Fitting a nanobody to a DUF4224 domain

A surface that mixes charged and greasy side chains poses a chemical problem: a binder must cover the hydrocarbon without stranding charges away from water or a partner. This site, on a DUF4224 domain-containing protein from Acidobacteriota, spreads that mixture across helix, strand and loops. Every structure and binding outcome here is computed, and none is measured.

Target: MPSELTEKKWAVLSERGCEARNLTHEDARYLVHKLGGEGRHGLCIVRNEVAERLTGPVVPADAPSVAAR

Starting nanobody: QVQLQESGGGLVQTGGSLRLSCKASGRTSSILFMAWSRQAPGKQREFVASILLGGSTTYYSGSVKGRFTVSRDNAKETVYLQMNDLKPEDSAVYYCAASTDSYGYDDLEKYDYWGRGTQVTVSS

The two are predicted to dock like this:
Amino acid sequence: MPSELTEKKWAVLSERGCEARNLTHEDARYLVHKLGGEGRHGLCIVRNEVAERLTGPVVPADAPSVAAR
Amino acid sequence: QVQLQESGGGLVQTGGSLRLSCKASGRTSSILFMAWSRQAPGKQREFVASILLGGSTTYYSGSVKGRFTVSRDNAKETVYLQMNDLKPEDSAVYYCAASTDSYGYDDLEKYDYWGRGTQVTVSS
Repeated sequence: MPSELTEKKWAVLSERGCEARNLTHEDARYLVHKLGGEGRHGLCIVRNEVAERLTGPVVPADAPSVAAR
Repeated sequence: QVQLQESGGGLVQTGGSLRLSCKASGRTSSILFMAWSRQAPGKQREFVASILLGGSTTYYSGSVKGRFTVSRDNAKETVYLQMNDLKPEDSAVYYCAASTDSYGYDDLEKYDYWGRGTQVTVSS
């Protein structure tokens, strides 16, 4: 039976935020193993929508600052 | 460090096919992700396709999905872009990119290493 684990529904988070998203679960596990072996901490696999809630939107470095207020 | 060299560009008729290659050299074992982007004159650089180099997950822009296929060799030194059913709007310089630190599958700012590009021209 196909399962959600074979669909591109998974993201890898670390202490730095979202490392990658839209992965199969197998590839998410590969990435956790590789990053952990390179010393990355706080690694976990979550659903894409969880990663979106936790990491928030990215503001480009050269965008006008709203807080220029 | 990582160096990237694209090849395989050229002139092709509408409906035709081309296969691009990107060879990585240097510290290639540090590469996590590789991608293809393209830029036509007067337009912004556009994400085309990407692959998790140590896995099988691939990503495509909507404009190329179903027509283009990204793949890699077993040694993970070369990434390919098979382009089928080419259209005049696919004409651009195609760039290969690699990331060694993080990944945003269609976020070109996440890619740290870039090739010089290869021209693809699709005639009517």

Numbering runs sequentially along each chain, not by an antibody scheme. Substitutions are always in the binder, mostly in its binding loops, CDR1 to CDR3. Each trial is compared with the parent, the best design so far, which stays in place until outperformed.

Trial 1. What does G104A do in CDR3? Prediction: It underperforms the parent in silico. G104 has no steady hold on the target, yet adding a methyl group leaves the binder without a reliable pose. The contacts do not explain why.

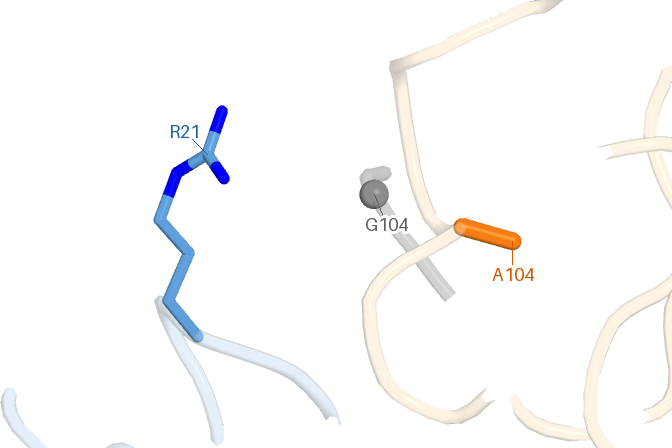
G104A near target R21, overlaid on the parent's pose, with old side chains gray, new ones orange and target residues blue throughout the close-ups. Dashes in these pictures mark polar contacts in a single prediction; only those that persist from model to model count as bonds in the text.

Trial 2. How about G104S at the same position? Prediction: The variant roughly matches the parent in silico and is not kept. Serine also makes no lasting contact, while binder Y59 loses its hydrogen bond to the target's N22 backbone. Glycine is apparently not essential here.

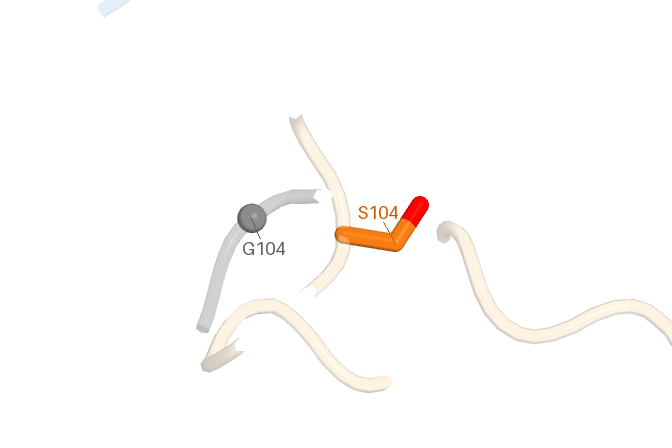
G104S, with the parent overlaid on the new pose and no target residue close enough to draw.

Trial 3. What happens with S29W, S56R, T57S and D101Y, across all three loops? Prediction: The set underperforms in silico. In the parent, S29 hydrogen-bonds to target K34, S56 and T57 bond to target D27, and D101 forms salt bridges with target R16 and R40. The variant's pose is uncertain. Losing the acid may hurt, but no substitution is isolated.

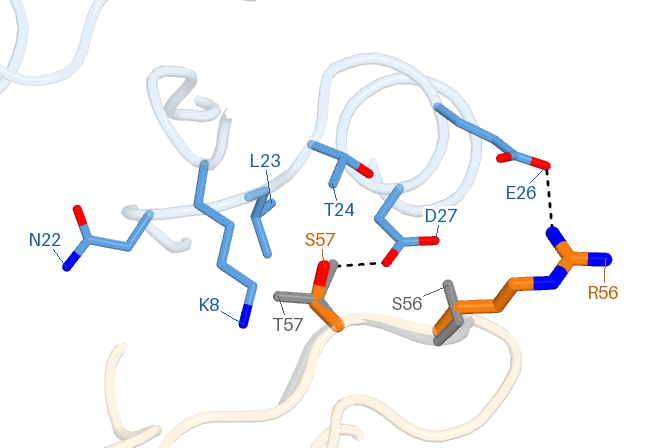
T57S and S56R beside target K8, L23, T24 and D27.

Trial 4. Do F33Y in CDR1 and G54E in CDR2 help? Prediction: In silico, the pair underperforms. F33 originally rests on target A20, and G54 grazes target Y30. Both replacements add polar groups that might be costly to bury, though without a dependable pose that remains a guess.

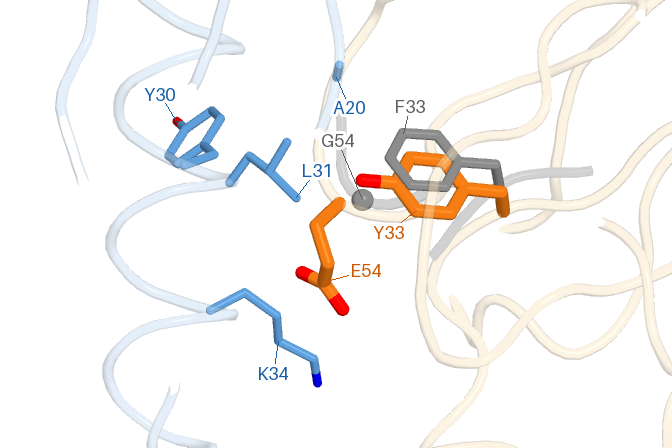
F33Y and G54E with target A20, Y30, L31 and K34.

Trial 5. What if F33Y comes with T57I, T100D and D101P? Prediction: This variant underperforms badly in silico, and no convincing pose emerges. Isoleucine lacks the hydroxyl that T57 offers target D27, and proline cannot keep D101's salt bridges. Either loss could matter, as could the new charge at the previously unengaged position 100.

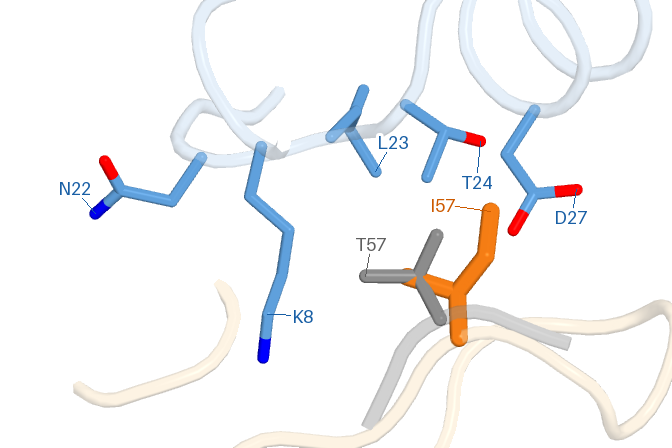
T57I, overlaid on the parent's pose, near target K8, L23 and D27.

Trial 6. How do S29Y in CDR1 and Y103R in CDR3 fare? Prediction: They outperform in silico, and both enter the new parent. Y29 keeps the backbone hydrogen bond to target K34. R103 keeps the backbone pairing with target E19 but trades packing on A20 for packing on E19 and R16, despite sharing R16's charge. The pose shifts, bringing binder S102 against target L31 and L35 and binder Y105 against A20, while hydrogen bonds to N22 disappear. The added packing may explain the gain, which neither substitution can claim alone.

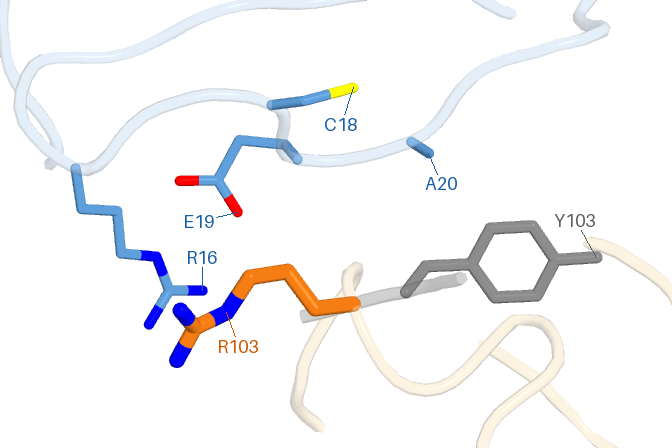
Y103R beside target R16, C18, E19 and A20.

Trial 7. What comes of T58S in CDR2 with D101N, S102R and Y105Q in CDR3? Prediction: The combination underperforms in silico. S58 keeps the backbone bond to target K8, and in a shifted pose R102 and Q105 bond to the backbones of target R16 and R21. However, neutral N101 loses the salt bridge to R16, and position 102 gives up its bond to target E19 and its leucine packing. These losses plausibly outweigh the gains.

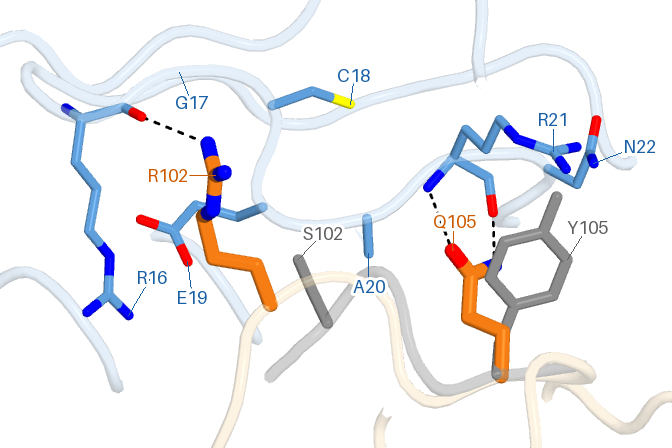
S102R and Y105Q along target R16 to N22, with the parent overlaid on the new pose.

Trial 8. What does L32Y do alone in CDR1? Prediction: It outperforms in silico and becomes the parent. Leucine packs only on target K34, whereas tyrosine lies against the helix at L31, K34, L35 and E38, and hydrogen-bonds to E38. A ring tipped with a hydroxyl seems well suited to a greasy patch edged by an acid, even though binder S102 loses some packing.

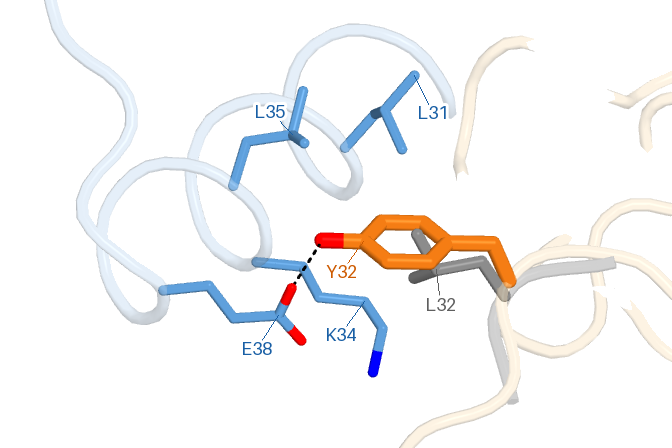
L32Y against target L31, K34, L35 and E38.

Trial 9. What about Y32S with its neighbor F33L? Prediction: The pair underperforms by a wide margin in silico, with no trustworthy pose. Serine is probably too short to cover the helix and reach target E38 as Y32 does. F33 only brushes target A20, although its ring might also support the binder's own loops.

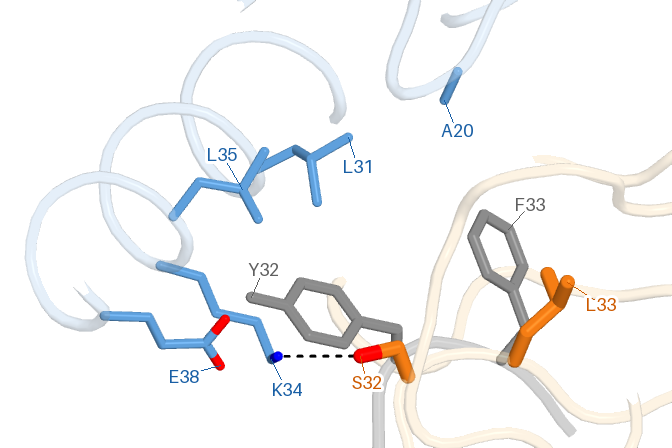
Y32S and F33L near target A20, L31, K34, L35 and E38.

Trial 10. How does the binder respond to Y59F in CDR2 and S102D in CDR3? Prediction: It heavily underperforms in silico and has no credible pose. Phenylalanine lacks the hydroxyl with which Y59 bonds to the target's R21 backbone. S102 hydrogen-bonds to target E19, so an aspartate there could set acid against acid. Both may contribute.

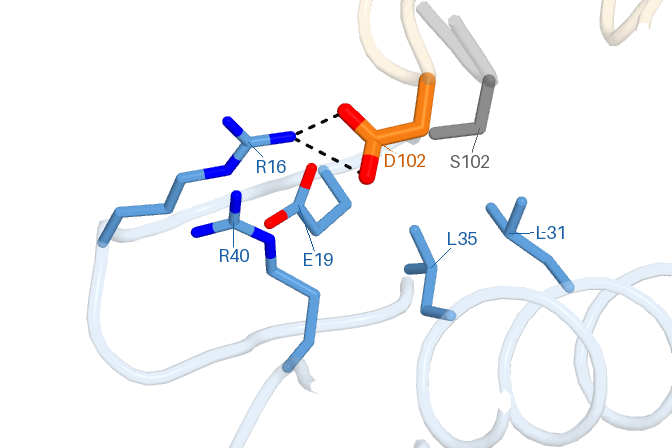
S102D near target R16, E19, L31 and L35.

Trial 11. Where do Y29F in CDR1 and Y105D in CDR3 lead? Prediction: In silico, they underperform sharply. F29 retains the backbone bond to target K34, but D105 abandons the tyrosine's packing on target A20 and R21. Binder R103 also loses its backbone pairing with target E19. A loosened CDR3 is the likelier cause, and new hydrogen bonds from the other loops do not appear to compensate.

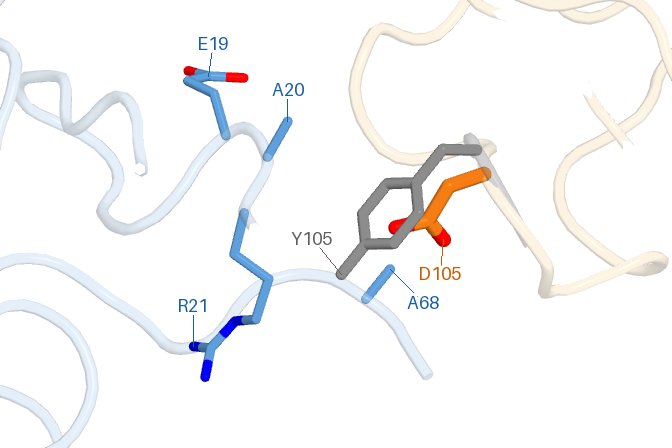
Y105D near target E19, A20 and R21.

Trial 12. Does I31L in CDR1 make a difference? Prediction: It is about level with the parent in silico and is not adopted. Isoleucine only skims target K34, while leucine bonds to it through the backbone, and binder L53 gains a backbone bond to target Y30. Extra hydrogen bonds evidently need not improve a design.

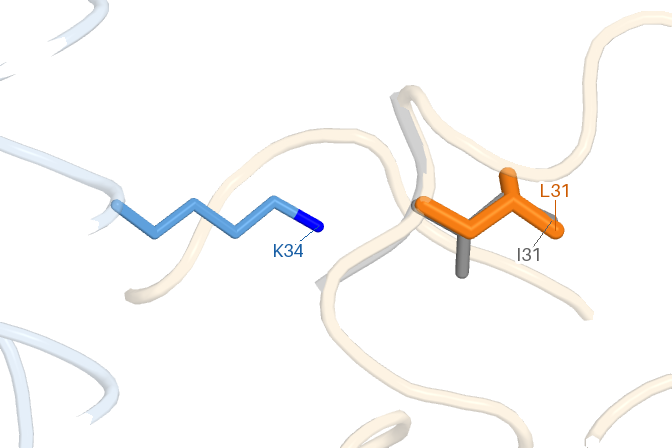
I31L beside target K34.

Trial 13. What follows from Y29R, Y32R, G55P and the reversion R103Y? Prediction: The set greatly underperforms in silico, leaving the pose unresolved. Arginines replace both tyrosines that meet target K34, which could bring repulsion. Proline constrains CDR2 beside target D27, and the reversion removes the arginine lying against target R16 and E19. The blame cannot be divided.

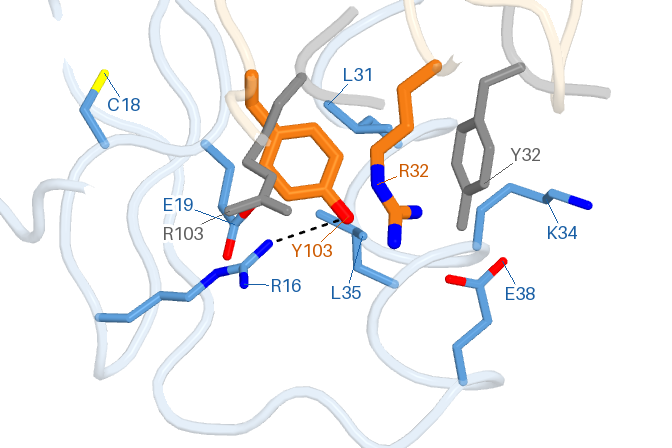
R103Y and Y32R with target R16, E19, K34 and E38.

Trial 14. And Y32L with the CDR2 substitutions L52Y, G55V and T57R? Prediction: This design also underperforms severely in silico, with no firm pose. It gives up Y32's hydroxyl and enlarges three residues beside target D27. Arginine might complement that acid, but T57 already bonds to it and to the target's T24 backbone, so crowding is a possible cost.

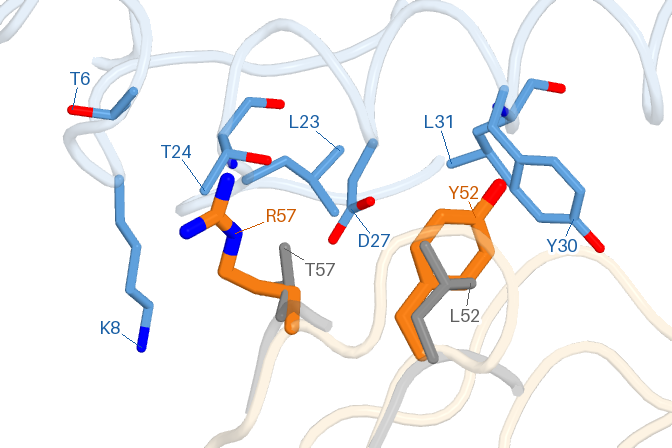
T57R and L52Y, overlaid on the parent's pose, near target L23, T24, D27 and Y30.

Trial 15. What do I31L, F33Y, L53V and G54Y do together? Prediction: They outperform in silico, and all four carry forward. Y54 packs on target Y30, which glycine only grazed. V53 adds a backbone bond to Y30, and binder S56 gains a hydrogen bond to target D27, while the residues at 31 and 33 still touch the target only lightly. A closer CDR2 fit is a reasonable reading, but the credit belongs to the group.

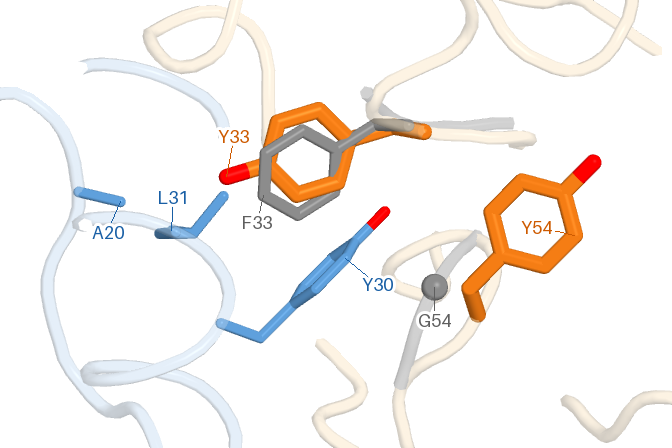
F33Y and G54Y with target A20, Y30 and L31.

Trial 16. What does Y32L do alone in this parent? Prediction: It underperforms dramatically in silico. Leucine still packs on target L31 and K34, but loses L35, E38 and the hydrogen bond to E38. Binder Y105 also stops packing on target R21. Together with trial 8, this suggests that position 32 needs tyrosine's reach and polar tip as well as hydrophobic bulk.

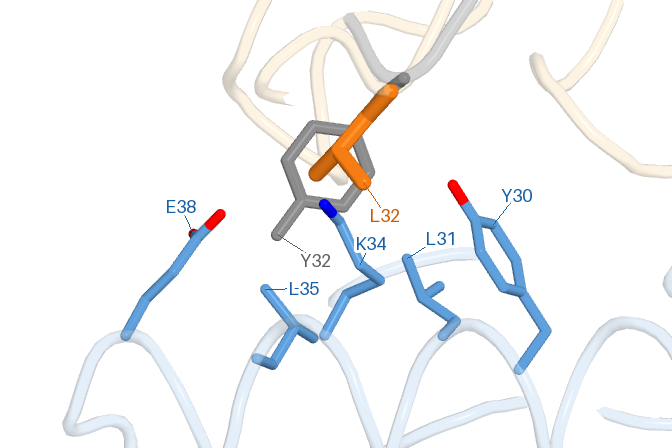
Y32L against target L31, K34, L35 and E38.

Trial 17. How do S30G and L31V in CDR1 combine with S102T and Y105F in CDR3? Prediction: The variant strongly underperforms in silico. The smaller CDR1 residues lose their light touch on target K34, while T102 keeps the bond to target E19. F105 still packs on target R21 but loses the hydrogen bond to it and the contact with A20. Binder L52 and V53 also let go of target Y30, so the damage may be spread across the interface.

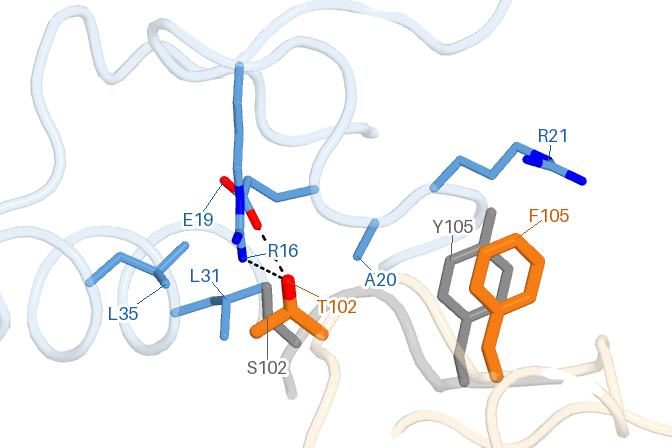
S102T and Y105F near target E19, A20 and R21.

The best design comes from trial 15 and carries S29Y, I31L, L32Y, F33Y, L53V, G54Y and Y103R. It far outperforms the start in silico, although its predicted interface is only moderately confident.

Final nanobody: QVQLQESGGGLVQTGGSLRLSCKASGRTYSLYYMAWSRQAPGKQREFVASILVYGSTTYYSGSVKGRFTVSRDNAKETVYLQMNDLKPEDSAVYYCAASTDSRGYDDLEKYDYWGRGTQVTVSS

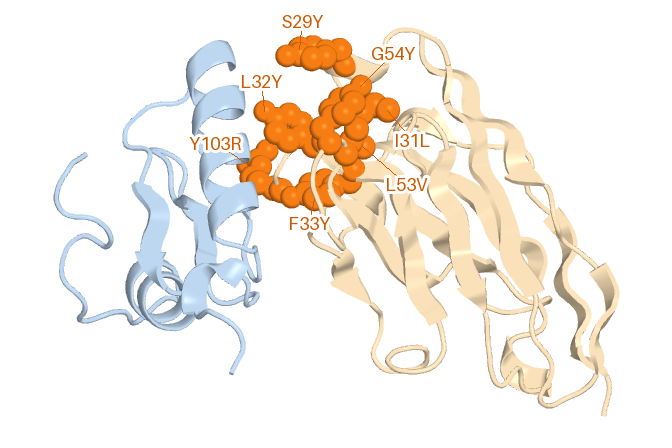
The final complex, with the target pale blue, the binder pale orange and side chains that differ from the start as orange spheres.

What does this target want? The predictions most clearly favor tyrosine at binder position 32, covering target L31, K34 and L35 and bonding to E38. In CDR2, they favor hydrophobic or aromatic side chains at 52 and 54 against target Y30, small hydroxyl-bearing residues at 56 and 57 for target D27, and tyrosine at 59 for the target's R21 backbone. Binder positions 29, 53 and 58 contribute backbone bonds.

In CDR3, the favored pattern is an acid at 101 for target R16, a small hydrogen-bond donor at 102 for target E19, arginine at 103, and tyrosine at 105 over target A20 and R21. Apart from position 32, these preferences rest on modelled contacts and grouped substitutions, so they are less certain. The predictions argue against shrinking Y32 or placing alanine at 104 and, more tentatively, against crowding position 57, removing D101's charge or putting acids at 102 and 105.